# Reshaping a minibinder against MepB

The starting design was a minibinder of 64 residues, folded into three helices and set against the MepB protein from Erysipelothrix. All structures and binding effects described here were inferred by computation, and none was observed experimentally.

Target sequence: MSEGIKLLCEEDISVDVISKDPFNKAYAGMNVLIANQFEFVFREGRSTPKKLGHFVTLWQKDSQGLKNIPYHQSDMKDGLIIYISDERDPGFFVVHIRDMDQFKILQSEHVPGKMGFRVYHPSILLTSSQAQKTQTKMKPYFISISDPNFKKRILSYCGA

Starting binder: MSFSIVSKDKKEELLILIDALVYDPDATVKERINILKKIGKILANMSDEEIKKAFKEVREFLGQ

Predicted starting complex, target first:
């Protein structure tokens, strides 16, 4: 069982696995039903050598099963939830689908989409301007497990 | 859950490194070289059969 899923359950948040993602397994890729209500794409971020932040993939096969393509905005119902395991401050980025366009991750008519991307824990000290912009943009969507209102905030963001 | 020949640590680490090499849109040349070096170290400690199997599983829809 994914560490992120275990933590949500320990915080008394119901999580049912709808399906496992065959292409993003290294990132615990799944579709999950949160609180019997919200269908989210689930990922766990992964560290890579000599680079800050956590890397995640979000790709699928095209209709012919031949090419790797990004997720399309129609492939995600309620949003994206990413678990970040951090020694000091583990937590979750929770981004509702209505807030996704700013990140340019999902493919749409005007956005090519991304097959992989990085997220940055709000406390990481970054030197790259591009990484700093990403961190700042995503910071409002981070919910620390140590937050005294963790469950309430997770559920609020899932419904946003 | 796979058994026997799946070294969860080696295969998963190799997959994550390849994914970052290919799909990290902001990766610099230096960062890509660092990833290639780590991949090389992992491969050097694997048999030909382990390598063939790891890359087959990385590139396929593997149900085990």
């Amino acid at each position: 069982m994914s560490e992120g899923i275990k933590l949500l359950c320990e915080e008394d948040i119901s999580v049912d696995v709808i399906s496992k993602d065959p292409f993003n397994k290294a990132y615990a890729g799944m579709n999950v039903l949160i609180a019997n209500q919200f269908e989210f794409v689930f990922r766990e971020g992964r560290s890579t050598p000599k680079k800050l932040g956590h890397f995640v993939t979000l790709w699928q096969k095209d209709s012919q099963g031949l090419k790797n393509i990004p997720y399309h905005q129609s492939d995600m119902k309620d949003g994206l939830i990413i678990y970040i395991s951090d020694e000091r401050d583990p937590g979750f980025f929770v981004v509702h689908i209505r807030d996704m366009d700013q990140f340019k991750i999902l493919q749409s008519e005007h956005v090519p989409g991304k097959m992989g991307f990085r997220v940055y824990h709000p406390s990481i000290l970054l030197t790259s301007s591009q990484a700093q912009k990403t961190q700042t943009k995503m910071k409002p969507y981070f919910i620390s497990i140590s937050d005294p209102n963790f469950k309430k905030r997770i559920l609020s963001y899932c419904g946003a | 859950m796979s058994f026997s020949i799946v070294s969860k640590d080696k295969k998963e680490e190799l997959l994550i490194l390849i994914d970052a090499l290919v799909y990290d849109p902001d990766a610099t040349v230096k960062e890509r070289i660092n990833i290639l070096k780590k991949i090389g170290k992992i491969l050097a400690n694997m048999s030909d059969e382990e390598i063939k199997k790891a890359f087959k599983e990385v590139r396929e829809f593997l149900g085990q």

Helix 1 supplied much of the interface. Its I16, D19 and A20 lay along a target surface that included Y27 and F55, while its Y23 reached the target's W59, M115 and N68. In the following loop, the binder's D24 formed salt bridges with the target's K51 and R118. Helix 2 ran beside the target's P49, K50 and K51, and F61 of helix 3 rested on the target's F23.

Each variant was built from the current lead, the best design up to that point, and compared with it.

## The lysine-rich target loop and the end of helix 3

The first variant changed L to I at position 17 and E to R at position 31. L17 had rested on the target's P49, and E31 had formed a salt bridge with its K51. Predicted binding became far worse. No reliable pose emerged, so the new contacts were unknown. Putting a positive charge where an acid had paired with lysine was a plausible cause, although the isoleucine may have contributed.

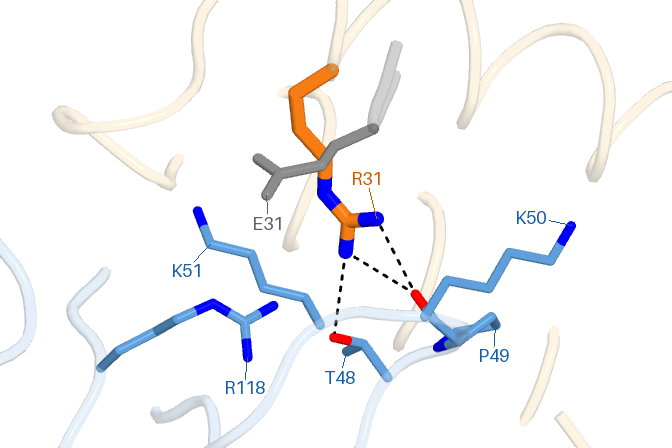
E to R at position 31 near the target's P49, K50 and K51, with the old side chain gray, the new one orange and target residues blue. These views use one predicted model apiece and draw its polar contacts as dashes; the description keeps to bonds found in a majority of the models.

Next came L to M at position 62 and G to S at position 63, neither of which had held a steady target contact. Predicted affinity stayed about level. M62 grazed the target's N68, and S63 hydrogen-bonded to its K61. A bond at an exposed chain end may add little, since water can satisfy the same groups.

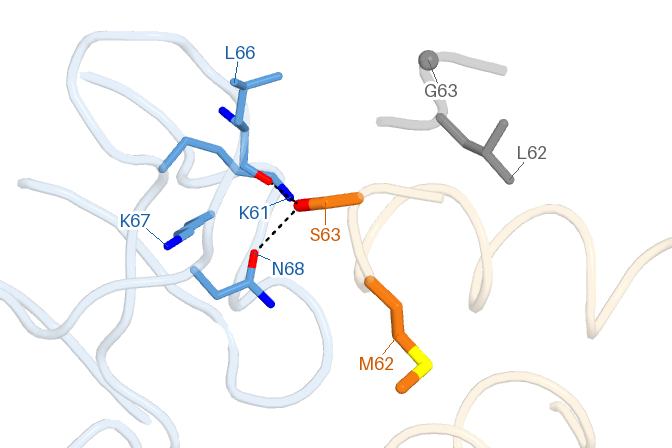
L to M at position 62 and G to S at position 63 near the target's K61 and N68, with the old binder laid onto the new pose.

Another variant combined A to E at position 20 with L to F at position 62. A20 had sat against the target's F55, while L62 had no lasting partner. Binding was predicted to weaken, and the pose was too uncertain to read. A larger, charged side chain may have fitted poorly beside F55, but the two replacements could not be separated.

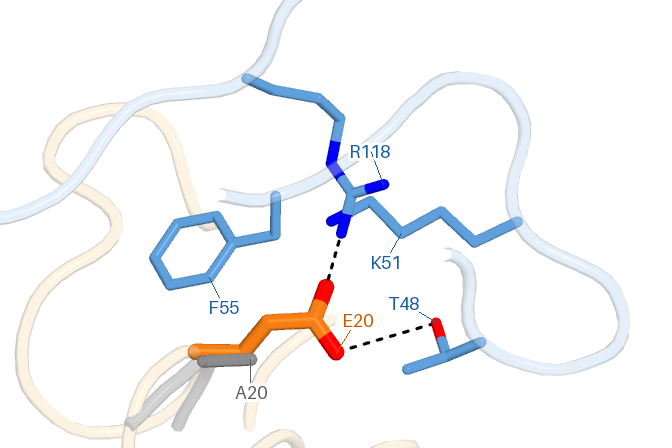
A to E at position 20 near the target's T48, F55 and R118.

A to L at position 27 was paired with E to R at position 60. A27 had only brushed the target's K51, and E60 had no steady contact. Relative to the current lead, this made a better predicted binder, and both replacements were carried forward.

L27 now packed against K51, and R60 made a backbone hydrogen bond to the target's K61. The binder's D26 gained a backbone hydrogen bond to K51, while D24 lost its salt bridge to that lysine. Lysine has a long hydrocarbon stem, and covering it with leucine may have helped, though neither replacement was tested alone.

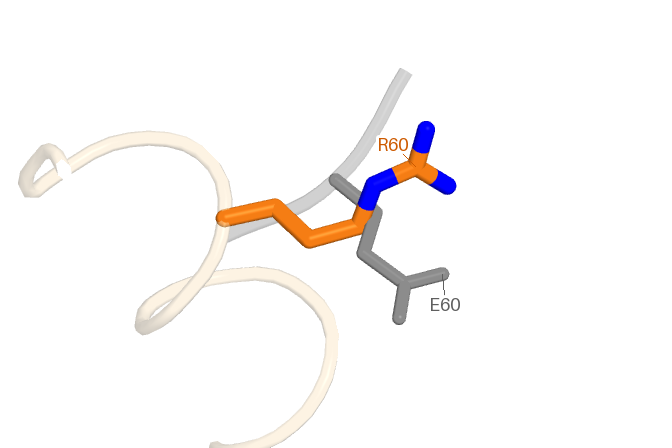
E to R at position 60, with no target residue close enough to be drawn.

The following variant carried E to K at position 31 and F to A at position 61. E31 had been paired with the target's K51. F61 had packed on the target's F23 and W59, with a backbone hydrogen bond to its N68. Here, predicted binding fell sharply, and no dependable pose remained. A second charge reversal at position 31 suggested that the acid mattered, but alanine also offered little surface to the target's aromatic rings.

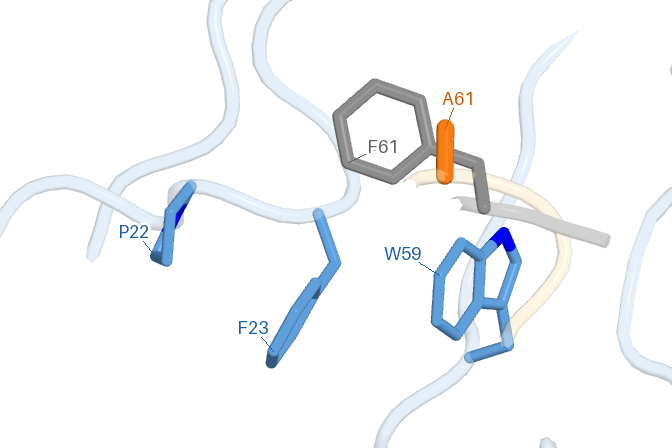
F to A at position 61 near the target's P22, F23 and W59, with the variant laid onto the earlier design's pose.

## The middle of helix 1 and the adjoining loop

D to S at position 19 came with K to E at position 53. D19 had hydrogen-bonded to the target's Y27 and packed against Y27, F55 and T57, whereas K53 had no steady contact. The variant roughly matched the current lead in predicted affinity and was not kept.

S19 retained only the packing on Y27, and E53 found no partner. The binder's I16 left the target's A26 but gained a backbone hydrogen bond to Y27, and its L62 gained one to the target's N68. These may have offset the aspartate's lost contacts.

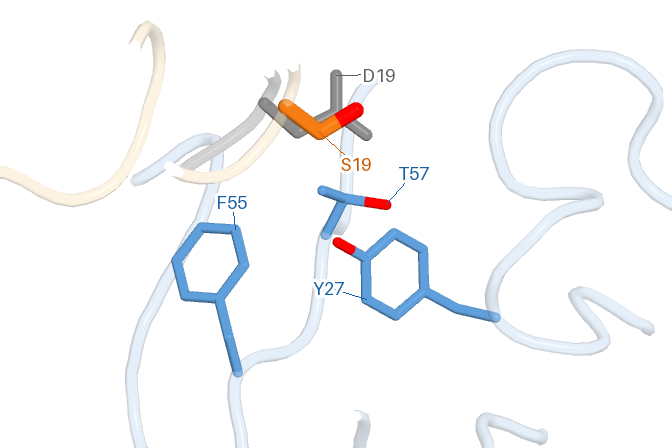
D to S at position 19 near the target's Y27, F55 and T57.

D to S at position 19 was then combined with A to E at position 20, replacing the binder's contacts with the target's Y27, F55 and T57. The prediction was for weaker binding.

S19 again lay against Y27. E20 packed on the target's T48 and F55, hydrogen-bonded to T48 and formed a salt bridge with R118. However, the binder's D26 lost its bond to the target's K51, and its K38 left the target's P49. Since serine had been tolerated in the previous pairing, the glutamate was the likelier cause, perhaps by crowding the interface.

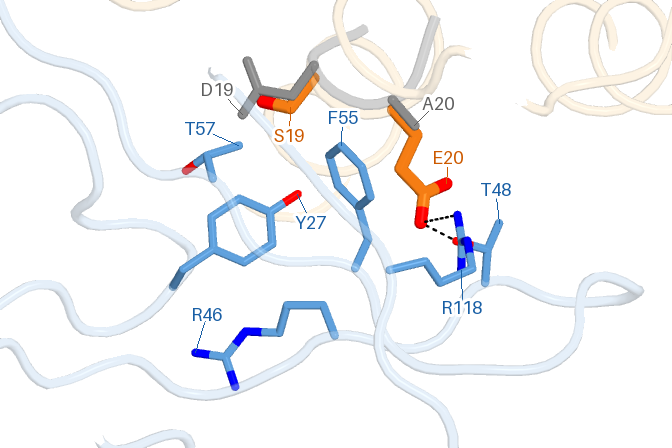
D to S at position 19 and A to E at position 20 near the target's Y27, T48, F55 and R118.

The next replacements were D to W at position 26 and L to T at position 62. D26 had made a backbone hydrogen bond to the target's K51, and L62 had grazed its N68. Compared with the current lead, this was a poorer predicted binder. Both contacts survived, and W26 also reached the target's Q130, so the contacts did not explain the decline. Removing an acid near a lysine was one possibility.

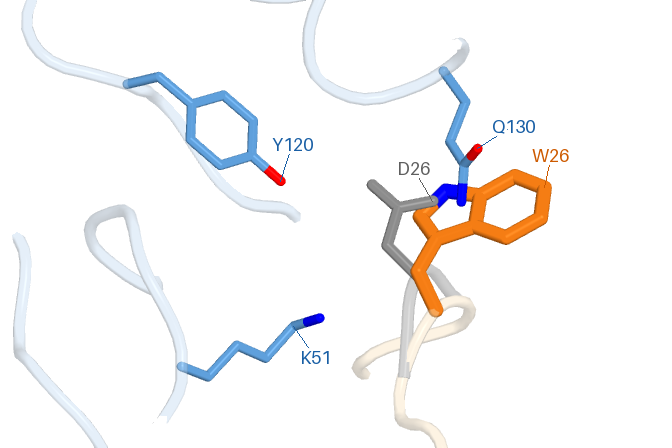
D to W at position 26 near the target's K51, Y120 and Q130.

L to M at position 15 was tried with D to S at position 19. L15 had scarcely reached the target's A26, while D19 still bonded to its Y27 and lay against F55 and T57. This time predicted binding improved, and both replacements entered the current lead.

M15 packed on A26, S19 packed on Y27, and the binder's I16 gained a backbone hydrogen bond to Y27. The serine and that backbone bond had appeared before without a gain, which suggested that flexible methionine helped by reaching A26 more fully.

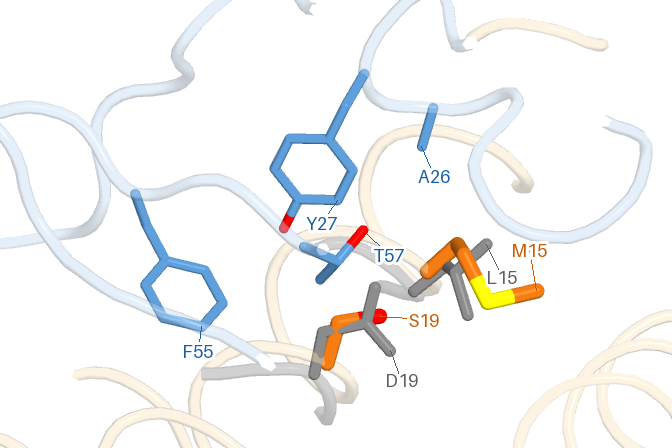
L to M at position 15 and D to S at position 19 near the target's A26, Y27, F55 and T57.

A to W at position 20 was joined by N to I at position 34. A20 had touched the target's F55, and N34 its K50. The result was a loss of predicted affinity.

W20 spread across the target's T48, P49, K51 and F55, but I34 barely reached K50. The binder's D26 and L27 lost their hold on K51, and its S19 traded packing on the target's Y27 for a hydrogen bond. The bulky ring may have gained its contacts at its neighbors' expense, although the isoleucine could have shared the blame.

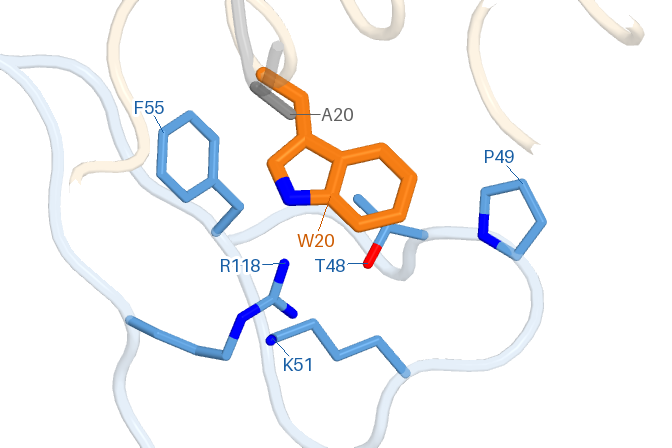
A to W at position 20 near the target's T48, P49, K51 and F55.

## The aromatic patches and their surroundings

Another variant introduced E to K at position 12 and F to V at position 61. E12 had rested on the target's A26. F61 had covered the target's P22, F23 and W59 and bonded to its N68 through the backbone. Binding was predicted to improve greatly, and this became the current lead.

K12 still touched A26, despite lying near the like-charged target residue R46. V61 kept the packing on F23 and W59 and made a backbone hydrogen bond to the target's K61. The binder's tail also engaged: L62 packed on W59, G63 made a backbone hydrogen bond to K61, and Q64 bonded to the backbone of N68. A smaller side chain that still covered the rings may have let the tail settle closer, though the lysine's share remained unknown.

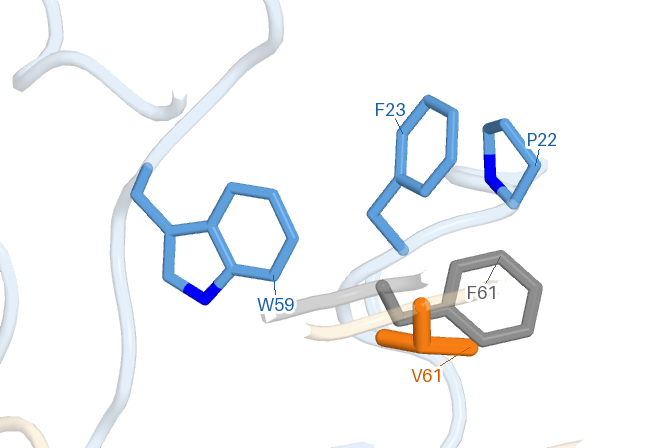
F to V at position 61 near the target's P22, F23 and W59.

A to E at position 20 was next paired with K to E at position 53. A20 had lain on the target's F55, and K53 had lacked a steady partner. Relative to the current lead, the predicted binding was far poorer.

E20 again engaged the target's T48, F55 and R118, while E53 made no lasting contact. The binder's R60 and V61 gained backbone hydrogen bonds to the target's N68, but its M15, L17 and N34 came away from the target's A26, P49 and K50, respectively. Such scattered losses suggested that the binder had shifted to accommodate the glutamate.

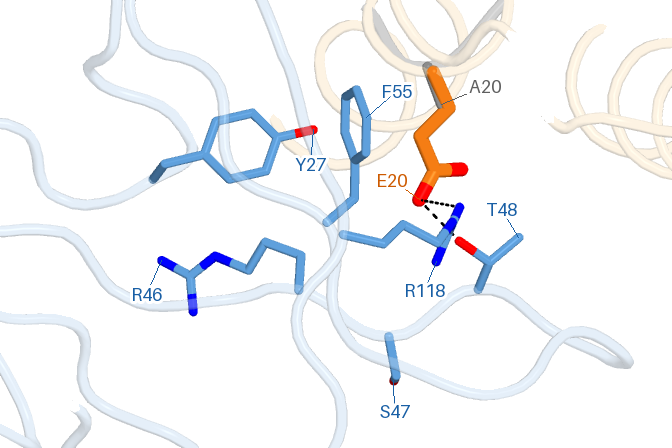
A to E at position 20 near the target's R46, T48, F55 and R118.

A to E at position 20 was also combined with T to S at position 28. The alanine had contacted the target's F55, while the loop threonine had no steady contact. Predicted binding got much worse.

E20 made the same contacts as before, and S28 stayed unengaged. The binder's I16 regained the target's A26, but its S19 lost packing on the target's Y27, its K38 left P49, and its V61 lost the bond to K61. The salt bridge from E20 apparently could not repay the disturbance.

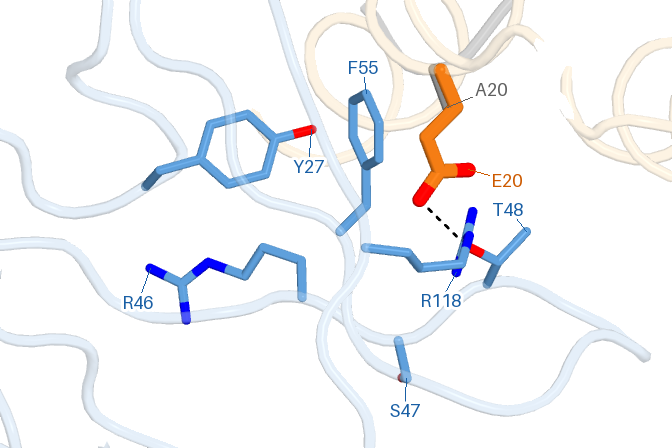
A to E at position 20 near the target's Y27, T48, F55 and R118.

I to E at position 5 accompanied K to V at position 38. I5 had no steady target contact, and K38 had packed on the target's P49. Predicted affinity was essentially unchanged, and the current lead stayed.

E5 remained unengaged, and V38 kept the contact with P49, suggesting that this spot needed hydrocarbon surface more than charge. The binder's S19 exchanged packing on the target's Y27 for a hydrogen bond, and its V61 lost the bond to the target's K61.

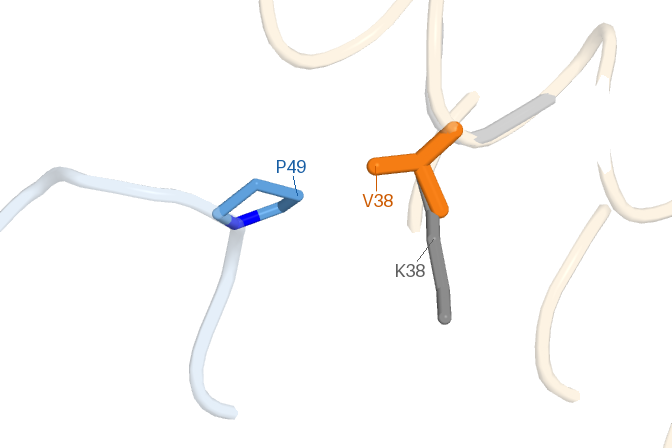
K to V at position 38 beside the target's P49.

Then came I to L at position 16 and Y to N at position 23. I16 had packed on the target's Y27 and R46, with a backbone hydrogen bond to Y27. Y23 had packed on the target's W59 and M115 and hydrogen-bonded to its N68. Binding was predicted to be far weaker, and no trustworthy pose was found. Asparagine lacks tyrosine's reach and broad ring, making it the likelier cause, but the altered branching at position 16 may also have mattered.

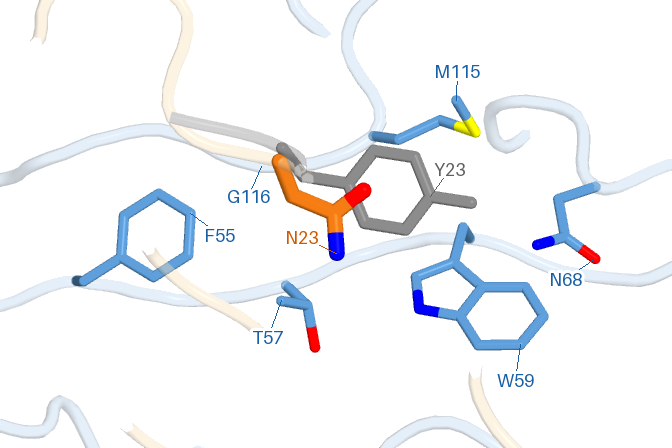
Y to N at position 23 near the target's W59, N68 and M115.

A to E at position 20 and L to F at position 62 were paired again. A20 had rested on the target's F55, and L62 by now packed on its W59 and made a backbone hydrogen bond to its N68. Against the current lead, this variant was a poorer predicted binder.

E20 engaged the target's T48, F55 and R118, while F62 only brushed N68. The binder's R60 gained packing on the target's F23, and its V61 a backbone hydrogen bond to N68. Its M15, D26 and N34, however, lost the target's A26, K51 and K50, respectively. Both larger side chains may have unsettled the fit.

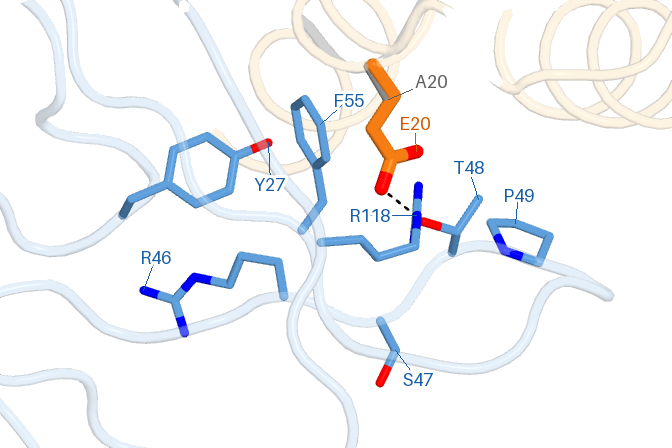
A to E at position 20 near the target's T48, P49, F55 and R118.

## The whole interface

The best design was the lead formed by E to K at position 12 and F to V at position 61. It also carried L to M at position 15, D to S at position 19, A to L at position 27 and E to R at position 60. It had a confidently modelled interface and was predicted to bind far better than the start.

Final binder: MSFSIVSKDKKKELMILISALVYDPDLTVKERINILKKIGKILANMSDEEIKKAFKEVRRVLGQ

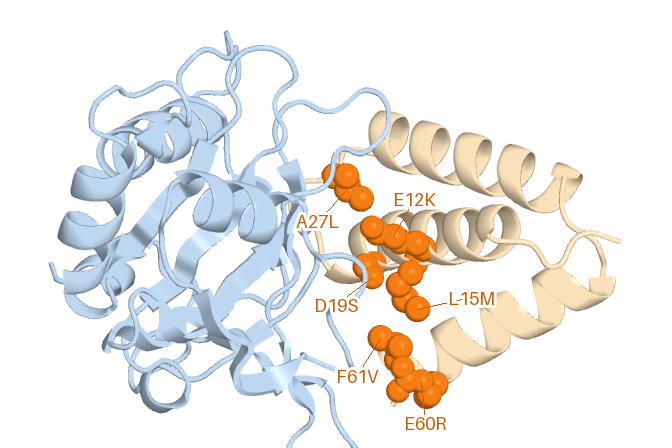
The final complex, with the target pale blue, the binder pale orange and the side chains that differ from the start as orange spheres.

## What MepB wants from a binder

Because replacements came in pairs, the preferences at single positions remained inferences. Along helix 1, the predictions favored M15 against the target's A26, I16 and a small S19 against its Y27, and the aromatic Y23 against its W59 and M115. Alanine at position 20 suited the space beside the target's F55.

Around the target's K51 and R118, they favored keeping the binder's acids D24, D26 and E31, with nonpolar L27 along the stem of K51. At the target's F23 and W59, they favored a compact hydrophobic V61 followed by L62, with the tail close enough to form backbone hydrogen bonds. Binder positions 5 and 38 appeared more tolerant.

The predictions argued against a positive charge at binder position 31, a small polar residue at position 23, and glutamate or tryptophan at position 20. Every variant that enlarged position 20 was predicted to bind worse, even when the new side chain made attractive contacts of its own.